Interviewer: The target is a HemN C-terminal domain-containing protein from Crenobacter, possibly one domain of it: MPYFVDTLIAGQQRPDEATRLRRQKFTLALLEALDECAVHGMPATLFINACTPYGLRPPDAERFLAELTGQGLIAACEGTLKITLAGQHQRAQLAAHLS

The starting binder is a nanobody, numbered sequentially along its chain: QVQLVESGGGLVQAGGSLRLSCAASGNVFVFGTVGWYRQTPGSQRELVATIRTGKRSEAGNTNYVDSVKGRFTISGDNAKNTVYLQMSSLKPEDTAVYYCNLKFGLRRIGSGYNYWGQGTQVTVSS

Predicted starting complex, target first:
């Protein structure tokens, strides 16, 4: 079985390896950050701001968050993001894969 | 854009106390590392204290330069988007402009942003 992130990519046009790796890195980075602030969660705007220097424009970052929410990896309430149990499992898998 | 505003500086007698505050625009102290730095004219900014925000209960989420250990305490109040530096037993050599810093980024994709406040003057007279 492919990783959950890879399954999402396979449901769209097949991106090149660099694009896939970039999405995996952003996914792991967000899930790690949410694990670190699990008590309070993270404002979505903080993630979006953190991504801008790396070329992920706000509309694309918002779409990315919506995709992860739809996959059940994160939950959003009143602009605050929190990691789910499924997100914790995906974080561990991605950390092992990308290490 | 994240903005950091320091307050609480002023003139105080040696042996006195001050509490510095660093207020952020928005709820940004839930993740990252906040630091207090100080600077005298002609010198580089010197680290004073740090606090890792957002961490679950772990030993070592704060750190201090040796010259302030036991005298200064850094703490946070996420509900108020504010980090504090409680300074006690102040000495004339603590006289400086104190700056708040937030290092914020997603570790897997780089350092991200490094935000500084405008600074607040602390003057300790003998």
């Amino acid at each position: 079985m492919p990783y959950f992130v890879d399954t999402l990519i396979a449901g769209q046009q097949r991106p090149d390896e660099a694009t896939r790796l970039r999405r995996q890195k952003f996914t792991l980075a967000l899930l790690e950050a949410l694990d670190e602030c699990a008590v309070h969660g993270m404002p979505a705007t903080l993630f979006i701001n953190a991504c801008t220097p790396y070329g992920l424009r706000p509309p694309d970052a918002e779409r990315f968050l919506a995709e992860l929410t739809g996959q059940g990896l994160i939950a959003a309430c009143e602009g605050t993001l929190k990691i789910t149990l499924a997100g914790q499992h995906q974080r561990a898998q991605l950390a092992a894969h990308l290490s | 854009q994240v903005q950091l505003v320091e307050s609480g500086g002023g003139l105080v007698q040696a042996g006195g106390s001050l509490r510095l505050s660093c207020a952020a625009s928005g709820n940004v102290f839930v993740f990252g590392t906040v630091g207090w730095y100080r600077q005298t004219p002609g010198s580089q900014r010197e680290l004073v204290a740090t606090i890792r925000t957002g961490k679950r209960s772990e030993a070592g989420n704060t750190n201090y330069v040796d010259s302030v250990k036991g005298r200064f305490t850094i703490s946070g109040d996420n509900a108020k988007n504010t980090v504090y530096l409680q300074m006690s037993s102040l000495k004339p050599e603590d006289t400086a402009v104190y700056y708040c810093n937030l290092k914020f980024g997603l570790r897997r994709i780089g350092s991200g942003y490094n935000y500084w406040g405008q600074g607040t003057q602390v003057t300790v007279s003998s």

Where do they meet?

Designer: On a largely helical face of the target. The binder's CDR3 covers target Phe26, Ala29, Leu46, Phe47, Ala50 and Tyr54, CDR1 lies near target His40 and Met42, and binder arginines pair with target Glu32 and Asp35. Every structure and outcome here is a prediction from modelled complexes, with nothing measured.

Interviewer: What does I109Q do in CDR3?

Designer: Predicted binding is about the same, so the parent, our best design so far, stays. The pose shifts, and glutamine keeps isoleucine's packing on target Tyr54 but loses the backbone hydrogen bond there and the contact with target Phe26.

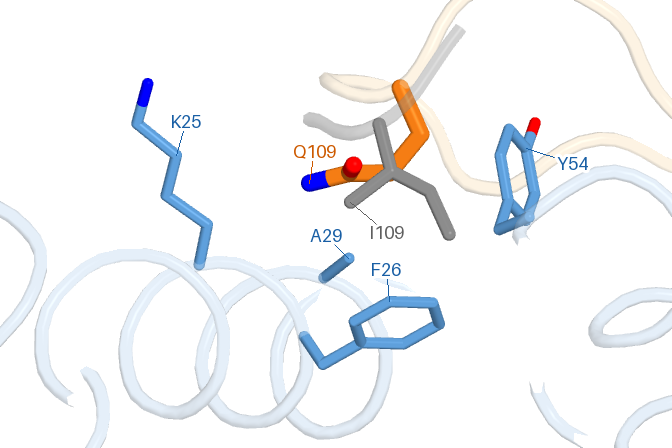
I109Q beside target Lys25, Phe26, Ala29 and Tyr54, with the old side chain gray, the new one orange and target residues blue. Dashes in these pictures mark polar contacts in a single prediction; a bond that most other predictions lack is treated as absent in the text.

Interviewer: And S111P, in the same loop?

Designer: The modelled interface holds level, and the parent stands. Serine's backbone hydrogen bond to target Tyr54 gives way to proline packing, while binder Tyr115 gains target Leu46, apparently an even trade.

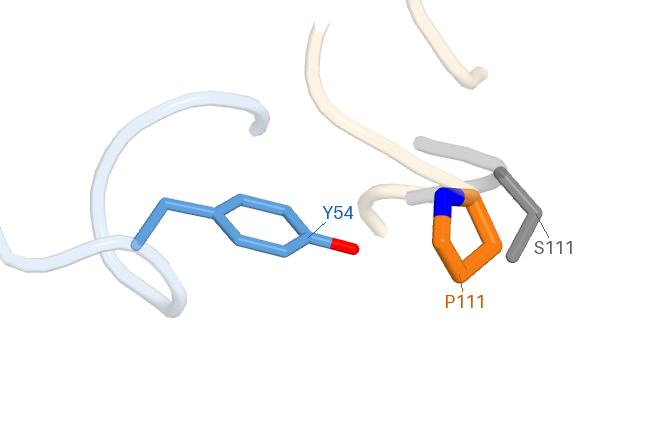
S111P beside target Tyr54.

Interviewer: What about G54A in CDR2?

Designer: Predicted binding is stronger, and this mutant becomes the parent. Glycine only grazes target Glu36 and alanine has no steady contact, so the effect is probably indirect, perhaps a stiffer loop. Binder Phe31 moves from target Ala33 and Glu36 to Gly41 and Leu46, while binder Ile109 gains target Ala29 and loses its backbone hydrogen bond.

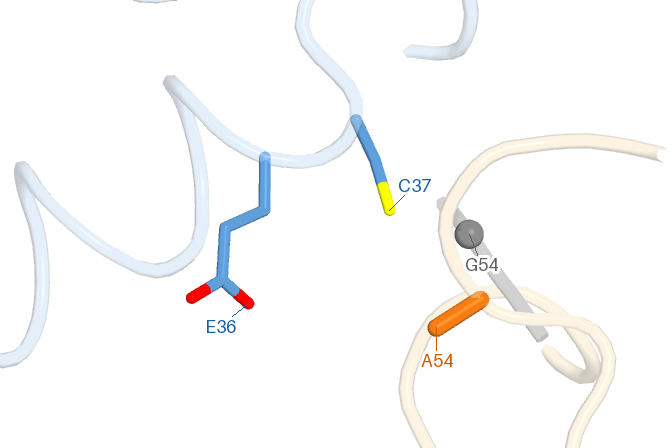
G54A near target Glu36 and Cys37.

Interviewer: How does R56L/R107G fare?

Designer: The modelled interface deteriorates sharply, and the pair is dropped. The mutant cannot be placed reliably. In the parent, binder Arg56 has no steady contact, whereas Arg107 in CDR3 forms salt bridges with target Glu32 and Glu36. Losing those is the likelier cause, though neither mutation appears alone.

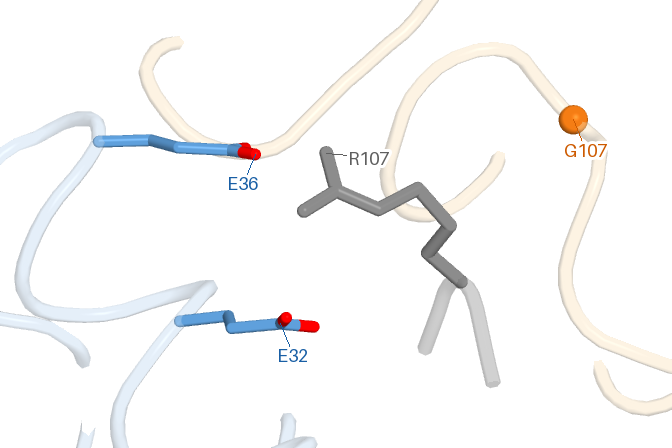
R107G laid onto the parent's pose, with target Glu32 and Glu36.

Interviewer: And K55R in CDR2?

Designer: Predicted binding hardly moves, so lysine stays. It only brushes target Glu36, and arginine keeps the charge without finding a steady partner.

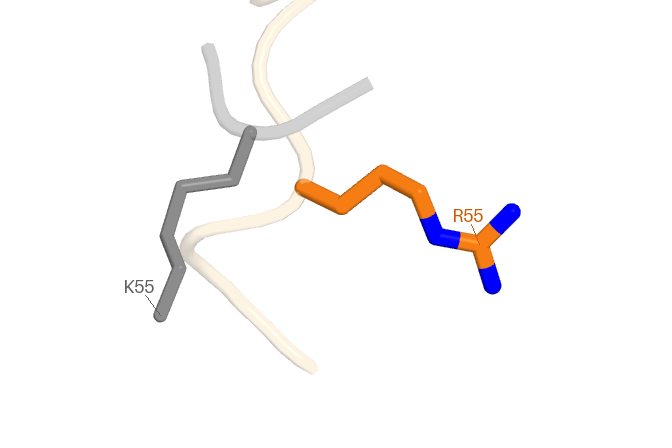
K55R, with the old binder laid onto the new pose and no target residue close enough to draw.

Interviewer: What happens with V28A in CDR1?

Designer: Predicted binding is weaker, and the parent is kept. Valine rests on target Pro43 and Leu46; with alanine, the pose becomes uncertain. This parent may depend on that hydrophobic contact.

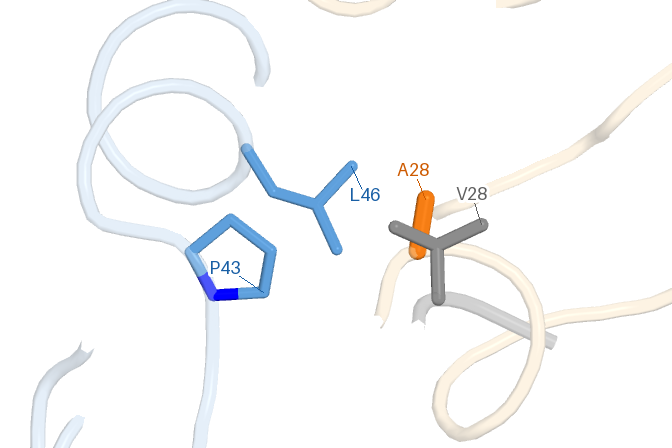
V28A beside target Pro43 and Leu46.

Interviewer: And nearby, V30S?

Designer: The modelled interface is comparable, so valine remains. It packs against target Cys37 and His40, while serine just skims His40, suggesting that this packing contributes little.

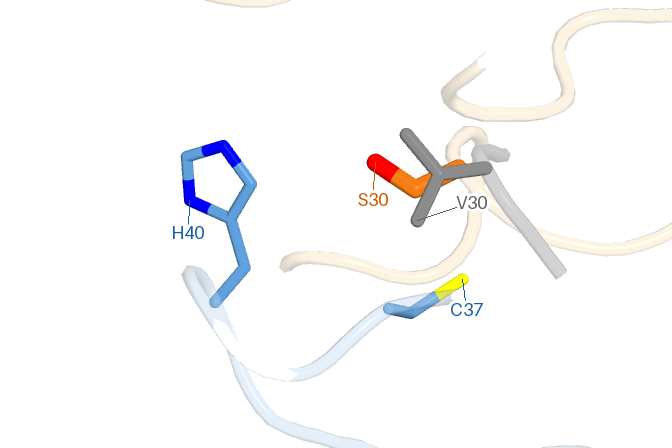
V30S beside target Cys37 and His40.

Interviewer: What comes of S111D/Y113L in CDR3?

Designer: The modelled interface deteriorates, and neither is kept. Aspartate retains the backbone hydrogen bond to target Tyr54 but loses serine's additional one. Leucine still packs on target Asn49 and adds Ala50, yet binder Tyr115 loses its hydrogen bond to Asn49. Those polar losses may explain it, with either mutation responsible.

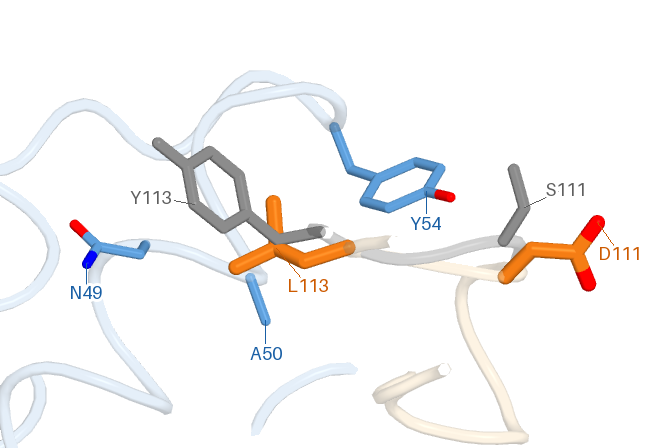
S111D/Y113L beside target Asn49, Ala50 and Tyr54.

Interviewer: How about V28I/I109D?

Designer: Predicted binding is much weaker, so the parent stays. No dependable pose emerges. Binder Ile109 normally sits against target Phe26, Ala29 and Tyr54, where burying a charge would be costly. The extra bulk at binder position 28, by target Pro43 and Leu46, could also contribute.

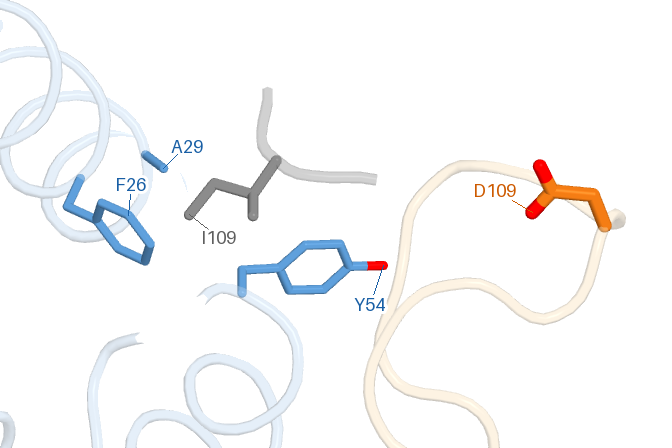
I109D laid onto the parent's pose, with target Phe26, Ala29 and Tyr54.

Interviewer: What does V30G do?

Designer: Predicted binding is essentially unchanged, as is the parent. Glycine gives up valine's contacts with target Cys37 and His40, again suggesting they are dispensable.

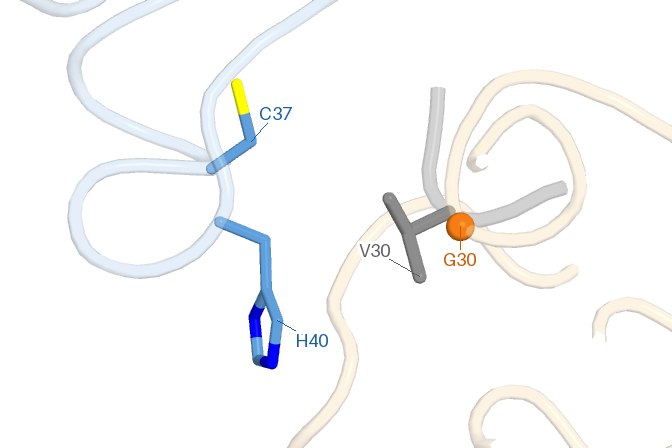
V30G near target Cys37 and His40.

Interviewer: And N27Q/G110S?

Designer: The modelled interface deteriorates, and the pair is set aside. Its placement is uncertain. In the parent, Asn27 in CDR1 packs against and hydrogen-bonds to target His40, while Gly110 in CDR3 grazes target Tyr54. The longer glutamine may misplace that bond, but the mutations cannot be separated.

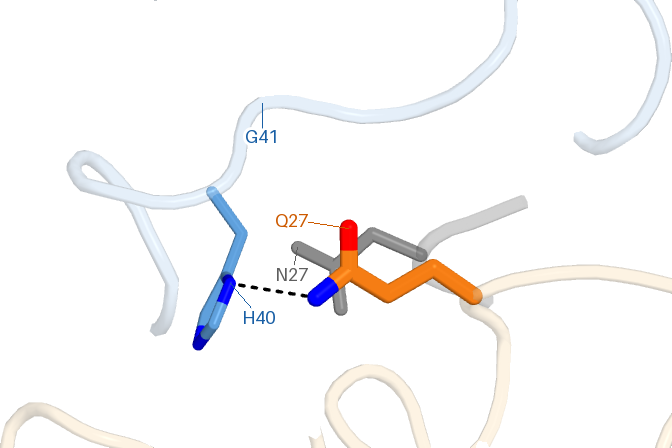
N27Q beside target His40 and Gly41.

Interviewer: What about I109W?

Designer: Weaker binding is predicted, so isoleucine stays. The model finds no trustworthy pose. Tryptophan is hydrophobic too, but may be too large for the space among target Phe26, Ala29 and Tyr54, given that the slimmer glutamine is tolerated in the starting design.

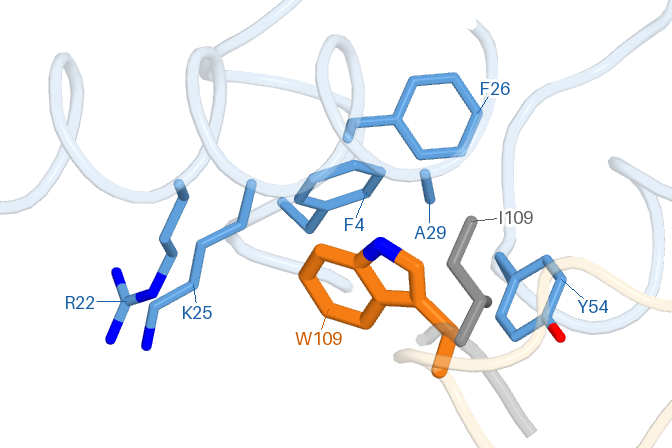
I109W among target residues including Lys25, Phe26, Ala29 and Tyr54.

Interviewer: How does V30S/F31A fare in CDR1?

Designer: The modelled interface improves, making this the parent. Alanine keeps only target Met42 from phenylalanine's contacts with Cys37, Gly41, Met42 and Leu46. Serine packs on target His40 and hydrogen-bonds to the Gly41 backbone. Binder Asn27 bonds to the target His40 backbone, binder Lys55 pairs with target Asp35, and binder Ile109 reaches target Lys25. Since V30S alone is neutral, removing the ring may let CDR1 settle against this target loop.

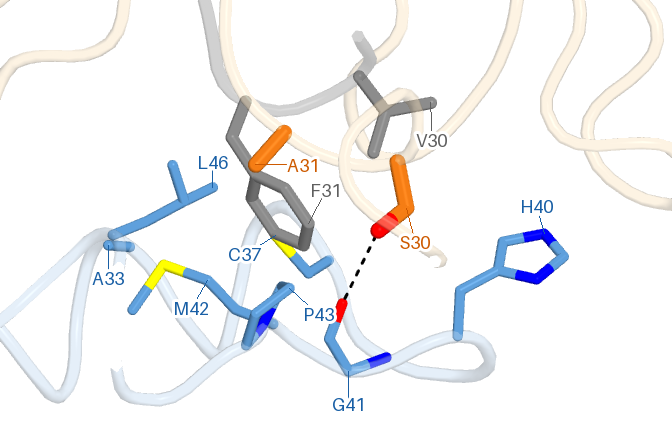
V30S/F31A beside target residues including Cys37, His40, Gly41, Met42 and Leu46.

Interviewer: And R108V in CDR3?

Designer: Predicted binding is stronger, and valine is carried forward. Arginine packs on target Leu28 and forms a salt bridge with Glu32. Valine gives up that bridge and nestles against target Lys25, Leu28 and Ala29, suggesting this helix surface suits a compact hydrophobic group. The backbone hydrogen bond to target Tyr54 passes from binder Ser111 to Gly110, and binder Val2 gains target Leu46.

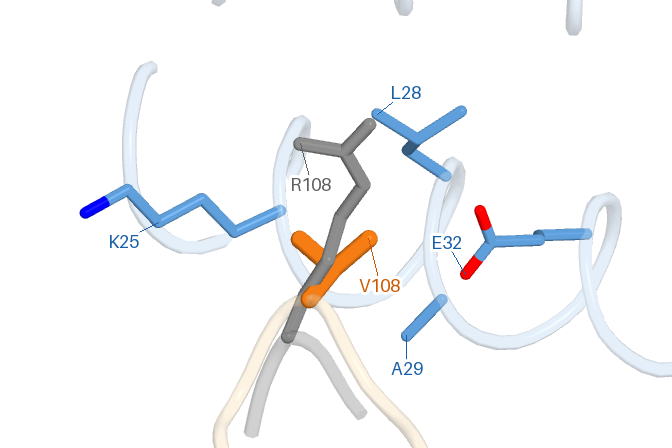
R108V beside target Lys25, Leu28, Ala29 and Glu32.

Interviewer: What happens with N27Y/Y113F?

Designer: The modelled interface deteriorates badly, so the parent stands. Tyrosine loses asparagine's hydrogen bond to the target His40 backbone and only brushes Pro43. Phenylalanine keeps target Asn49 and Ala50 and adds Leu46, but binder Val2 loses target Leu46 and binder Ile109 loses target Tyr54. I suspect position 27, though the pair leaves that unproven.

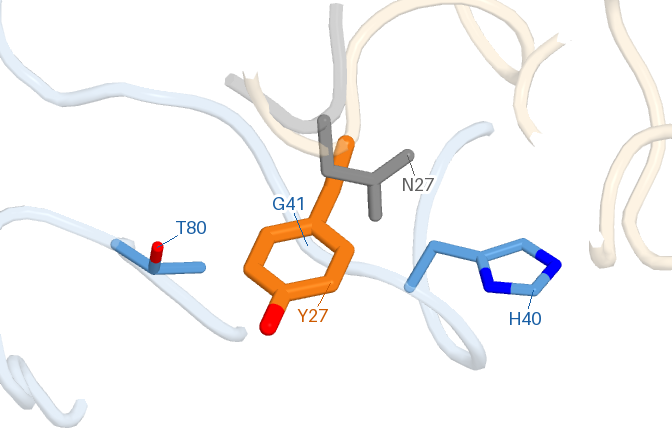
N27Y near target His40, Gly41 and Thr80.

Interviewer: What about V28A/K55R?

Designer: Predicted binding is stronger, and both join the parent. Alanine only skims target Pro43 and Leu46, where valine packs. Arginine grazes target Glu36, giving up lysine's Asp35 salt bridge, Glu36 backbone bond and packing on Glu36 and Ala38. Elsewhere, binder Arg56, Phe104 and Ile109 gain target Glu36, Ala33 and Ala29, respectively. The contacts don't readily explain the gain. Neither mutation helps alone in an earlier parent, so the pairing or the changed background seems to matter.

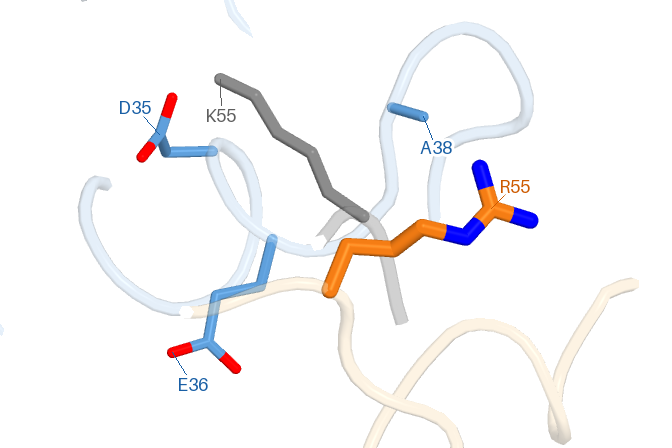
K55R near target Asp35, Glu36 and Ala38.

Interviewer: And E58Y in CDR2?

Designer: The modelled interface is no better or worse, so glutamate stays. Neither residue steadily touches the target, and some packing lost elsewhere has no evident cost.

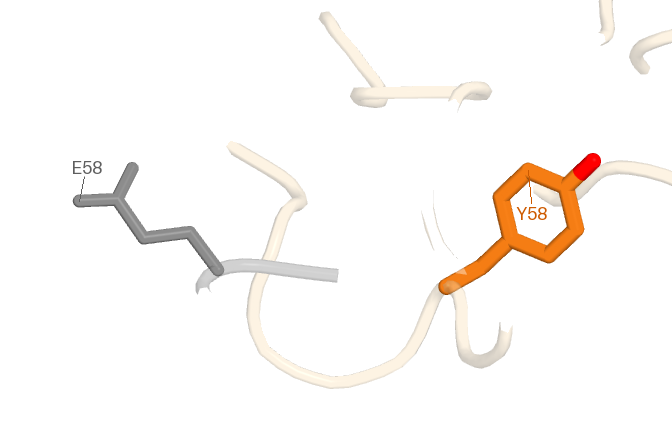
E58Y, with the old binder laid onto the new pose and no target residue close enough to draw.

Interviewer: What does G112S do in CDR3?

Designer: The modelled interface improves, giving a new parent. Neither residue has a steady target contact, and binder Phe104 and Ile109 lose target Ala33 and Ala29, so contacts offer no explanation. Serine might restrain the loop.

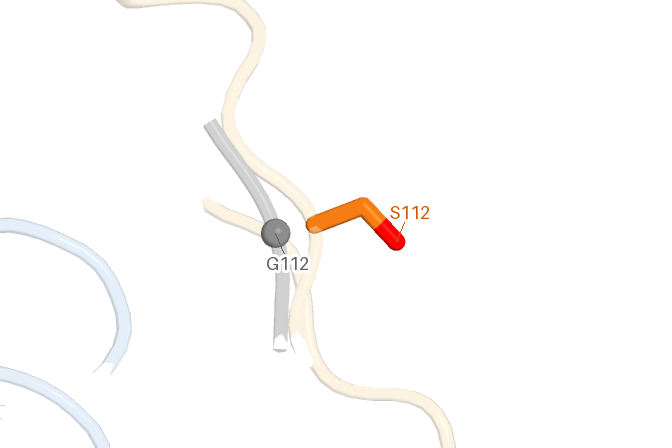
G112S, with no target residue close enough to draw.

Interviewer: And G110K?

Designer: Predicted binding stays level, and glycine is retained. Both residues hydrogen-bond to target Tyr54 through their backbone, which presumably leaves the side chain free to vary. Neighbouring contacts with target Ala50 reshuffle.

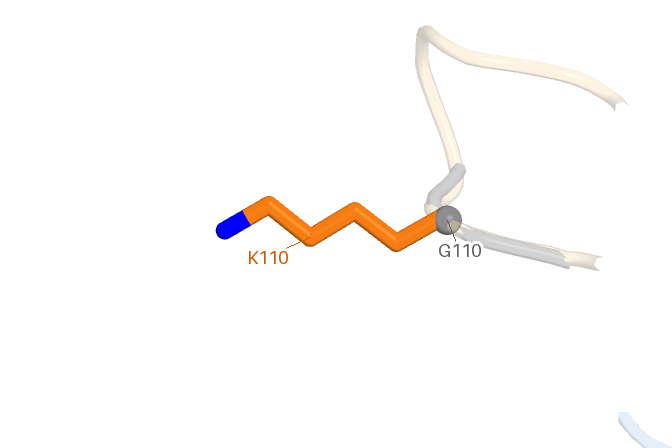
G110K, with no target residue close enough to draw.

Interviewer: Which design is best overall?

Designer: The one carrying V28A/V30S/F31A/G54A/K55R/R108V/G112S. Its modelled interface is confident, and predicted binding is far stronger than at the start.

Its sequence is: QVQLVESGGGLVQAGGSLRLSCAASGNAFSAGTVGWYRQTPGSQRELVATIRTARRSEAGNTNYVDSVKGRFTISGDNAKNTVYLQMSSLKPEDTAVYYCNLKFGLRVIGSSYNYWGQGTQVTVSS

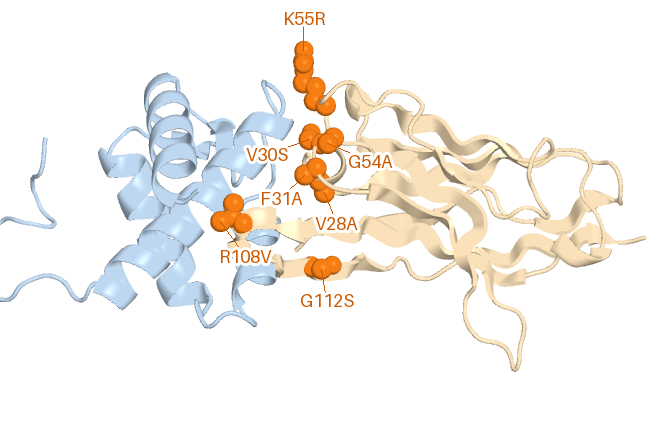
The whole final complex, target pale blue and binder pale orange, with side chains that differ from the start as orange spheres.

Interviewer: What does this target want from a binder?

Designer: The predictions favor a hydrophobic CDR3 spread across the helices. Binder Phe104 and Leu106 cover target Ala29, Met42, Leu46, Phe47 and Ala50, though neither is varied here. Compact Val108 and medium-sized Ile109 fit the patch from target Lys25 to Ala29, with Ile109 also reaching Tyr54. Binder Tyr113 and Tyr115 meet target Asn49.

At the acidic edge, the models favor positive charge, with binder Arg107 against target Glu32 and binder Arg56 against target Asp35. In CDR1 they favor small residues: binder Asn27 and Ser30 bond to the target backbone at His40 and Gly41, beside binder Ala31. Alanine at binder position 54 and serine at 112 help without steady contact.

They disfavor tryptophan at binder position 109. Paired mutations also suggest avoiding aspartate there, larger residues at 27, removal of Arg107, and S111D together with Y113L.